Scientist: The target is a YlbF family regulator from Lachnospiraceae, and the binder is a nanobody.

Target sequence: MVEGHMYRVAMDFIRGIKGSEEFREYKAGLERIQEEPDLYDKVNEFRKKNYMLQNAEDSEDYIERLEELDREFEDVRAIPMVDDFLAAELGFCRMMQEINQLVWEEIDFQ

Starting nanobody: QVQLQESGGGLVQPGGSLRLSCAASGFTISLFIMSWVRQAPGEGREWVSSIIPFRFYNYYADSVKGRFTIARDNVKNTLYLLMDSLKSDDTAVYYCARERGLNDYDSWGQGTQVTVSS

Co-folded model of the target and the binder:
Amino acid sequence: MVEGHMYRVAMDFIRGIKGSEEFREYKAGLERIQEEPDLYDKVNEFRKKNYMLQNAEDSEDYIERLEELDREFEDVRAIPMVDDFLAAELGFCRMMQEINQLVWEEIDFQ
Amino acid sequence: QVQLQESGGGLVQPGGSLRLSCAASGFTISLFIMSWVRQAPGEGREWVSSIIPFRFYNYYADSVKGRFTIARDNVKNTLYLLMDSLKSDDTAVYYCARERGLNDYDSWGQGTQVTVSS
Repeated sequence: MVEGHMYRVAMDFIRGIKGSEEFREYKAGLERIQEEPDLYDKVNEFRKKNYMLQNAEDSEDYIERLEELDREFEDVRAIPMVDDFLAAELGFCRMMQEINQLVWEEIDFQ
Repeated sequence: QVQLQESGGGLVQPGGSLRLSCAASGFTISLFIMSWVRQAPGEGREWVSSIIPFRFYNYYADSVKGRFTIARDNVKNTLYLLMDSLKSDDTAVYYCARERGLNDYDSWGQGTQVTVSS
């Protein structure tokens, strides 16, 4: 458990993340799409299938399966609410990736 | 050493299809945001598509939505770009890139040429 001074520092860091434009846009998009459970379920279904496909050990028909999966979700992806949510999610993930890289670079952890 | 090697480019007619591959070594692609970026002659670099580690969803520029598919084979440590319904505007050198974040890339391949012409 992180305690004392480092806990306070960590909570300030998390507060900074939650105050960012990227996080606020992601959360707004998430709350909006969660009010449409059919759409949100379809996005999550794609994520599960994509995860399984990316990590399958037998990939002899991998490309065919990728094309089928992408076609299955093409119409969902084109819906403006879904598109806006995914763009916001990508922006937040990019910020977090940069922060993570910065942390390891600055502490020289390698 | 981090290395990215693109392949699969070529000459194709409008409406045609190509599959680009990017073999990665020296790191595990599933731990990074991986992207395809293209550069047309005399133009700047244009983001095409990305895939991220934790959400397992694919992201596309408006110019390629519905025509291109990004994919990642974590077992083979390989990134793909499946291109359909190609247009002359898709003519470019396509690069596989590892994102640092915030549209900042820390590793690039040497690129593969895609030419769409009749």

What is the site like?

Colleague: It is a helical surface mixing charged and hydrophobic side chains, met by the nanobody's CDR loops and framework. All structures and binding changes here are computed predictions, not observations. Numbering runs sequentially along each chain, and each step is compared with the reference, the best design so far.

Scientist: Binder Ile52, in CDR2, rests against target Cys93. Gain, loss or no change from Ile52Asn?

Colleague: Essentially no predicted change, so the start remains the reference. Asparagine touches target Leu90 and Cys93, suggesting that a compact polar residue fits here too.

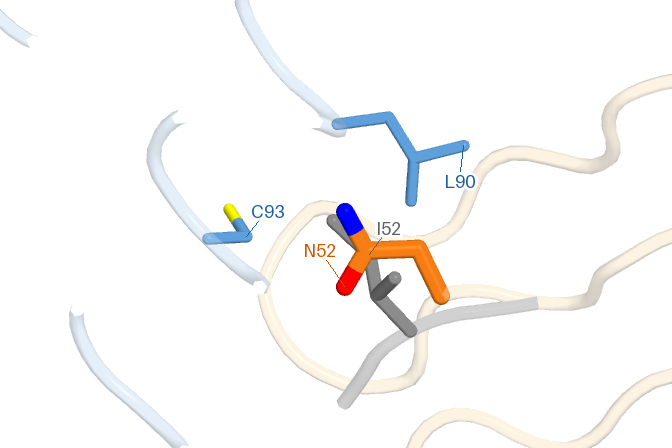
Ile52Asn is shown beside target Leu90 and Cys93, with the old side chain gray, the new one orange and target residues blue. Here and below, any dashes link polar atoms that lie close in one sampled model; the text goes by what most predictions agree on, which may be fewer bonds.

Scientist: Binder Glu99, in CDR3, forms a salt bridge with target Arg94. After Glu99Ser, does binding go down?

Colleague: Yes, predicted binding falls sharply, and the swap is dropped. No reliable pose emerges. Serine may give up the charge pairing while offering nothing in return.

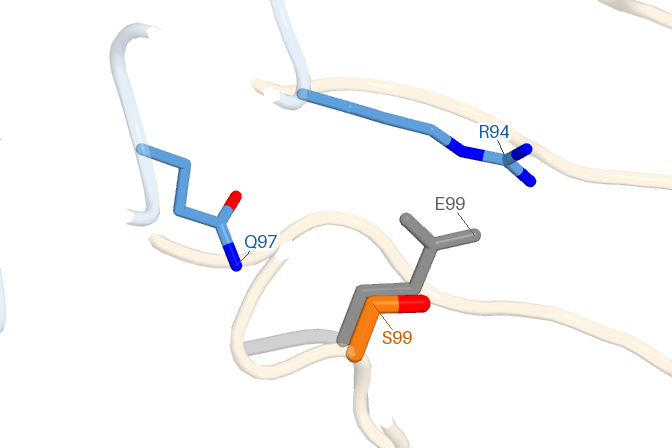
Glu99Ser is shown with target Arg94 and Gln97.

Scientist: Binder Gly101, also in CDR3, grazes target Arg94, Gln97 and Glu98. Does Gly101Ala reduce the hold?

Colleague: Yes, the modelled hold is reduced, so glycine stays. The placement is uncertain, but the loop may need glycine's backbone freedom or lack room for a methyl group.

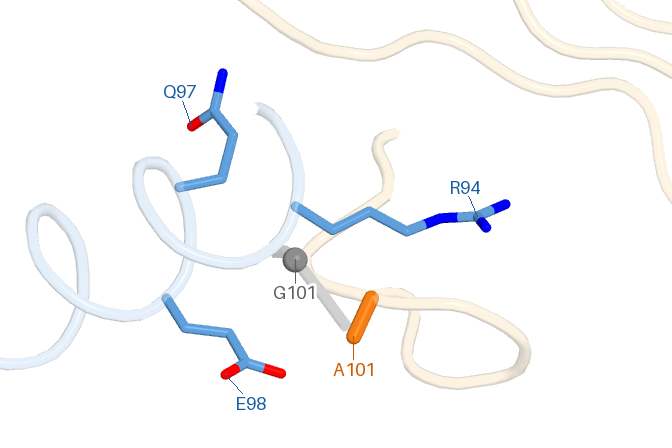
Gly101Ala is shown with target Arg94, Gln97 and Glu98.

Scientist: Binder Tyr59, in CDR2, lies against target Leu86 and Leu90 and hydrogen-bonds to Glu89. How does Tyr59Val+Glu99Trp, which also replaces target Arg94's salt-bridge partner, compare with the reference?

Colleague: It is predicted to bind far more weakly and is set aside. There is no dependable pose to inspect. Valine's short reach or tryptophan's bulk could be responsible.

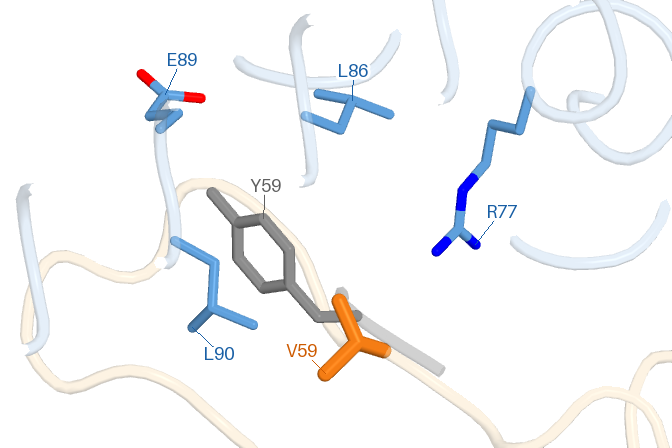
Tyr59Val is shown with target Arg77, Leu86, Glu89 and Leu90.

Scientist: Binder Tyr57 touches target Phe46, Arg47 and Leu86, sharing that leucine with binder Tyr59. Is Tyr57Val+Tyr59Lys better, worse or a tie?

Colleague: Far worse in the prediction, so both tyrosines stay. The binding geometry is unresolved, though removing both rings plausibly uncovers hydrophobic target surface.

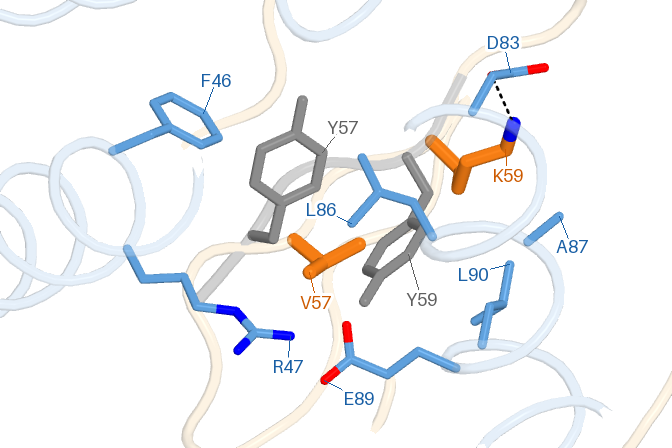
Tyr57Val+Tyr59Lys is shown with target Phe46, Arg47, Leu86, Glu89 and Leu90.

Scientist: Binder Pro53, in CDR2, has no lasting target contact. Before I order Pro53Asn, does it hurt binding?

Colleague: No, it is predicted to help, and it becomes the reference. Asparagine only brushes target Gln97, but the nanobody shifts. Binder Leu31 gains a backbone hydrogen bond to target Gln97 and meets target Trp104, while binder Phe32 reaches target Gln101. Some contacts with target Leu90 and Arg94 are lost. Removing proline's constraint may let the loop settle differently.

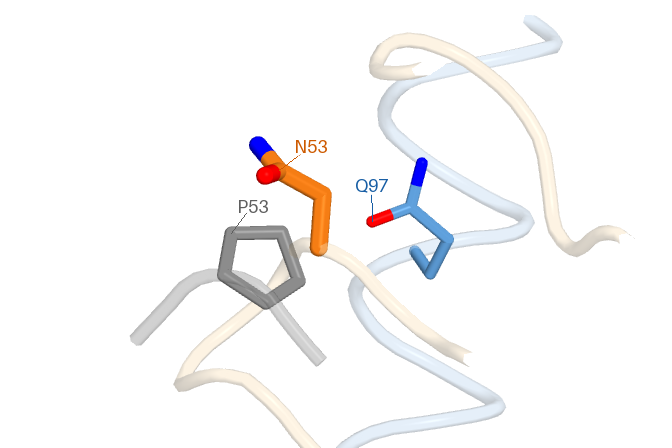
Pro53Asn is shown with target Gln97.

Scientist: Binder Ile52 now sits against target Arg94 and Gln97. Gain, loss or no change from Ile52Arg?

Colleague: A large predicted loss, and the reference stands. The model cannot place this variant reliably. A long, positive side chain could crowd the site and repel target Arg94.

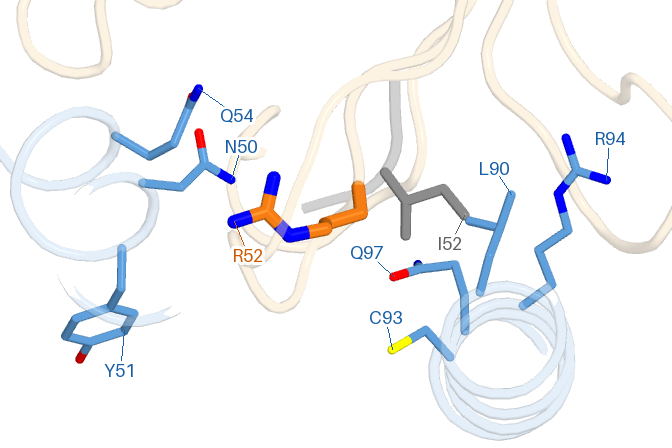
Ile52Arg is shown with target Leu90, Cys93, Arg94 and Gln97.

Scientist: With Ile52His at that same spot, does binding go down?

Colleague: Yes, computed binding drops steeply, again without a trustworthy pose, so it is discarded. Histidine is mostly neutral, so size may be the shared problem, consistent with the smaller asparagine being tolerated earlier.

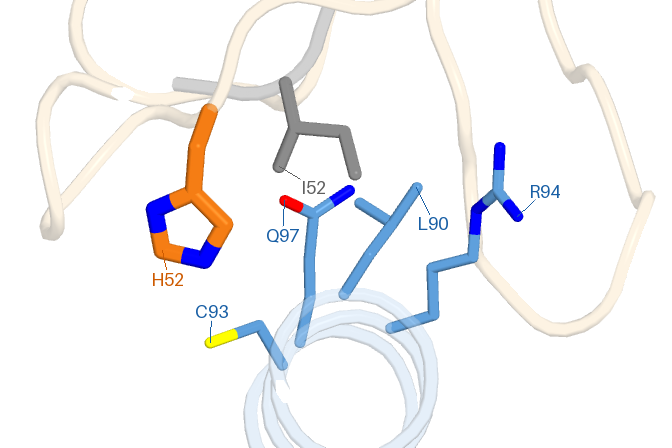
Ile52His is shown with target Leu90, Cys93, Arg94 and Gln97.

Scientist: Binder Phe32 touches target Gln101; binder Phe54 meets target Cys93, Met96 and Gln97; binder Phe56 meets target Asn50, Tyr51, Gln54 and Asn55. Does Phe32Gln+Phe54Met+Phe56Thr loosen the hold?

Colleague: Yes, the predicted hold is much weaker, and none is kept. Lost aromatic packing may matter, but with simultaneous swaps and no settled pose, no single ring can be blamed.

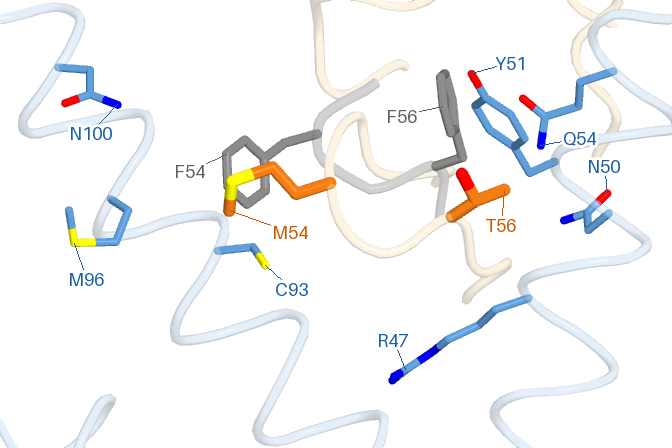
Phe54Met+Phe56Thr is shown with target Asn50, Tyr51, Gln54, Cys93 and Met96.

Scientist: Binder Leu31, in CDR1, has that backbone bond to target Gln97 and leans on target Trp104. How does Leu31Phe compare with the reference?

Colleague: It is expected to bind about equally, so leucine stays. Phenylalanine keeps both contacts, and its larger ring apparently adds little.

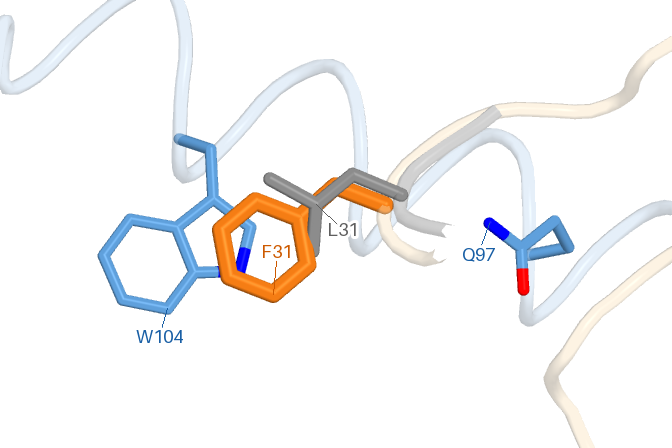
Leu31Phe is shown with target Gln97 and Trp104.

Scientist: Binder Asn58, in CDR2, hydrogen-bonds to target Gln54. Is Asn58Pro better, worse or a tie?

Colleague: Far worse as modelled, with no clear docking arrangement, so it is dropped. Proline cannot offer an amide's side-chain hydrogen bonds and may distort the backbone.

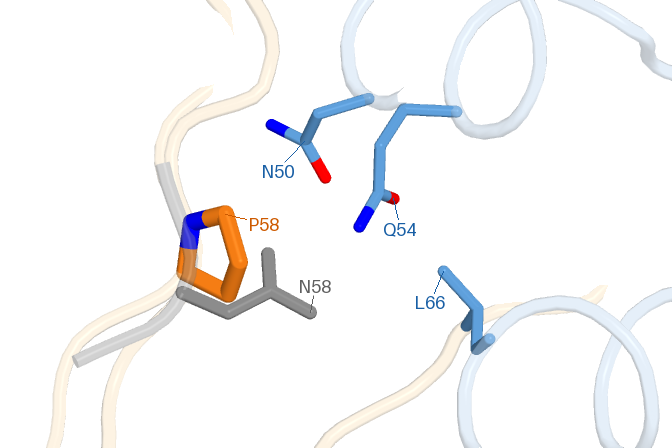
Asn58Pro is shown with target Asn50, Gln54 and Leu66.

Scientist: Binder Phe32 meets target Gln101, binder Arg55 lies against target Tyr51 and Cys93, and binder Tyr59 touches target Leu90 and hydrogen-bonds to Arg94. Would Phe32Thr+Arg55Leu+Tyr59Phe hurt binding?

Colleague: Yes, predicted binding suffers badly, and the reference is unchanged. The pose is too uncertain to separate the missing tyrosine hydroxyl from altered packing at the other positions.

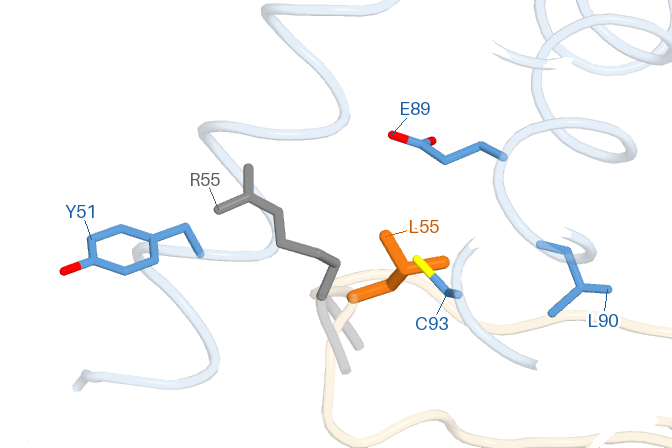
Arg55Leu is shown with target Tyr51, Glu89, Leu90 and Cys93.

Scientist: Binder Ile52 still contacts target Arg94 and Gln97, and binder Asn58 bonds to target Gln54. Gain, loss or no change from Ile52Asn+Asn58Gln?

Colleague: A predicted gain, and this step gives the new reference. Binder Asn52 skims target Cys93, while binder Gln58 hydrogen-bonds to target Asn50. The nanobody shifts again, giving up the contacts its Leu31 and Phe32 had gained. Instead, binder Ile33 settles on target Cys93 and Arg94, and binder Trp47 on target Leu90. That reseating may explain the gain, though neither swap earns credit alone.

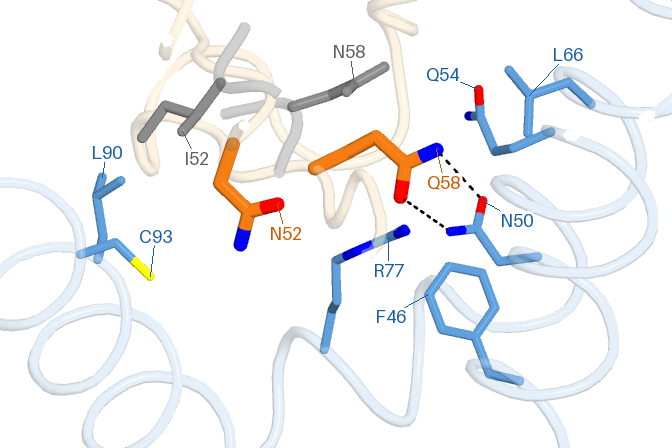
Ile52Asn+Asn58Gln is shown with target Asn50, Gln54, Leu90 and Cys93.

Scientist: Binder Ser50 touches target Leu90 and hydrogen-bonds to Arg94. Binder Tyr59 covers target Leu86, Glu89 and Leu90, and binder Leu102 meets target Arg94 and Met95. After Ser50Gln+Tyr59Thr+Leu102Val, does binding go down?

Colleague: Yes, a long way in the prediction, so these are left out. No convincing pose emerges. Glutamine might crowd the interface, while the shorter threonine and valine might leave gaps.

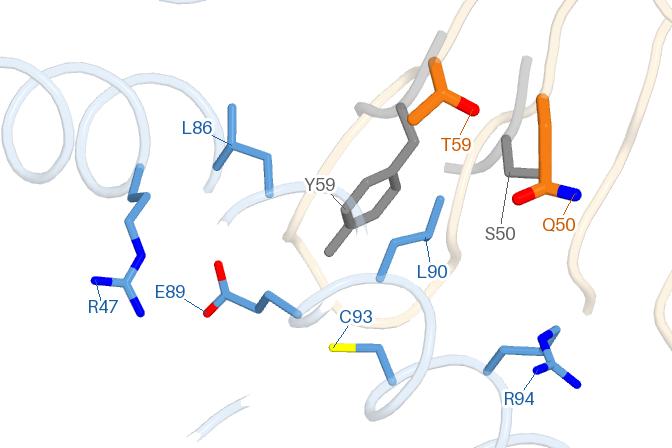
Ser50Gln+Tyr59Thr is shown with target Leu86, Glu89, Leu90 and Arg94.

Scientist: Binder Phe32 now only grazes target Gln97 and Gln101. Binder Arg100 makes a backbone hydrogen bond with target Glu98, touches Gln101 and forms a salt bridge with Glu105. Does Phe32Gly+Arg100Leu reduce the hold?

Colleague: Yes, the computed hold is greatly reduced, and the pair is rejected. Leucine keeps the backbone bond and the packing but loses the salt bridge, while glycine just brushes target Gln97. The missing charge or a floppier CDR1 could contribute.

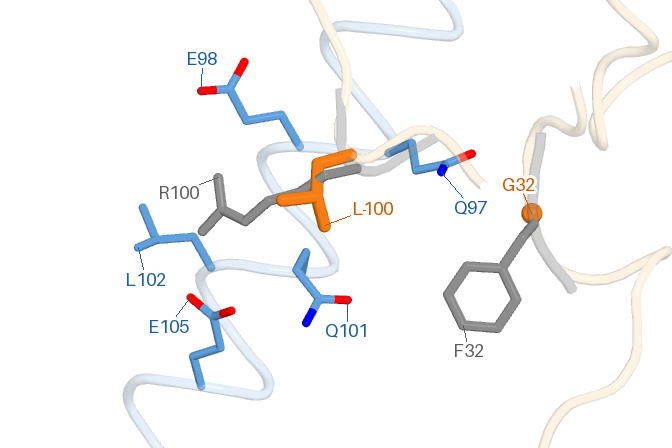
Phe32Gly+Arg100Leu is shown with target Gln97, Glu98, Gln101 and Glu105.

Scientist: Binder Tyr57 now rests on target Arg47 and Glu89, and binder Arg100 has the contacts just described. How does Tyr57Arg+Arg100Thr compare with the reference?

Colleague: It is predicted to bind far more weakly and is not kept. Binder Arg57 touches target Leu86 and forms a salt bridge with Glu89. Binder Thr100 still meets target Gln101 but loses Glu98 and Glu105. The new charge pair apparently cannot offset the losses.

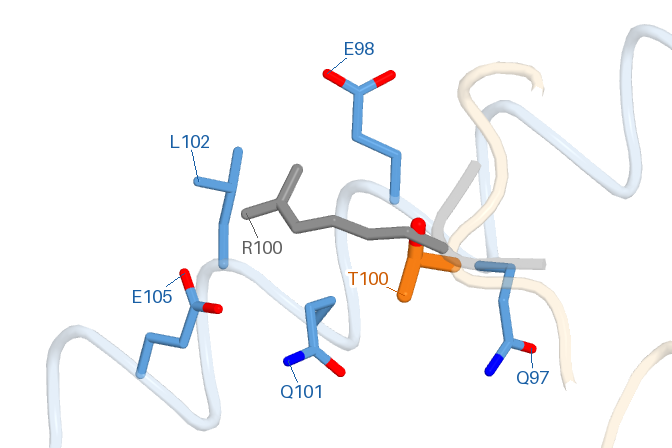
Arg100Thr is shown with target Gln97, Glu98, Gln101 and Glu105.

Scientist: Binder Phe56 has a backbone bond to target Asn50 and touches Gln54. Binder Tyr57 meets target Arg47 and Glu89, and binder Glu99 pairs with target Arg94. Is Phe56Ser+Tyr57Gln+Glu99Pro better, worse or a tie?

Colleague: Better by prediction, and it becomes the reference. Serine keeps both of phenylalanine's contacts. Glutamine hydrogen-bonds to target Arg47 and touches Leu86. Proline gives up the salt bridge but still lies against target Arg94 and adds a backbone bond to Gln97. So that bridge is dispensable in this combination. Proline may brace CDR3 in a way serine and tryptophan cannot, although its contribution is not isolated.

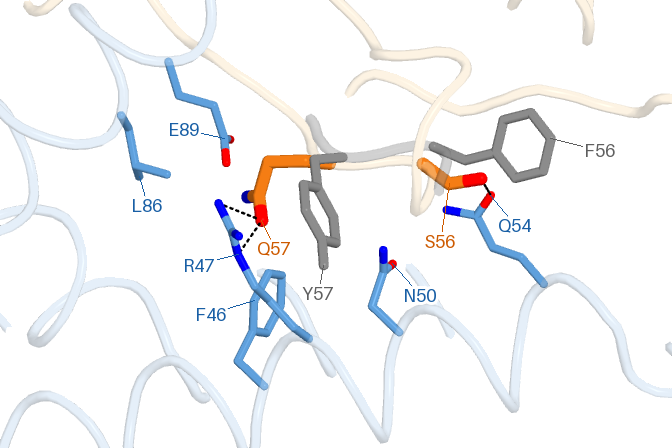
Phe56Ser+Tyr57Gln is shown with target Arg47, Asn50, Gln54, Leu86 and Glu89.

Scientist: Which design is best overall?

Colleague: The one carrying Ile52Asn+Pro53Asn+Phe56Ser+Tyr57Gln+Asn58Gln+Glu99Pro. It is predicted to bind far better than the start, with a confidently modelled interface.

Its sequence: QVQLQESGGGLVQPGGSLRLSCAASGFTISLFIMSWVRQAPGEGREWVSSINNFRSQQYYADSVKGRFTIARDNVKNTLYLLMDSLKSDDTAVYYCARPRGLNDYDSWGQGTQVTVSS

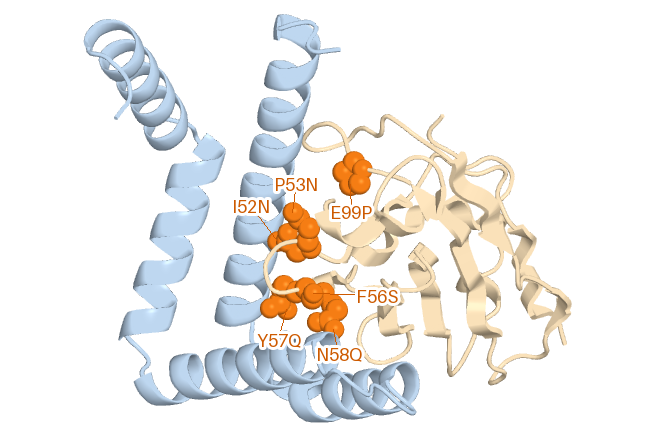
The whole final complex is shown with the target pale blue, the binder pale orange and side chains that differ from the start as orange spheres.

Scientist: What does this target want from a binder?

Colleague: The predictions favor covering target Leu86, Leu90 and Cys93 with hydrophobic and aromatic side chains, here binder Ile33, Trp47 and Tyr59. Alongside, polar residues at binder positions 56 to 58 suit target Arg47, Asn50 and Gln54, with a compact residue at binder position 52 and asparagine rather than proline at 53. In CDR3, they favor binder Pro99, Gly101 and Leu102 around target Arg94, and a positive binder Arg100 facing target Glu105. The framework adds packing on target Ile63 and a salt bridge to target Asp83.

They disfavor bulk at binder position 52, proline at 58, serine alone at 99 and alanine at 101. Every variant replacing binder Phe32, Tyr59 or Arg100 also has much weaker predicted binding, so those are worth keeping, though each is only ever changed alongside other residues.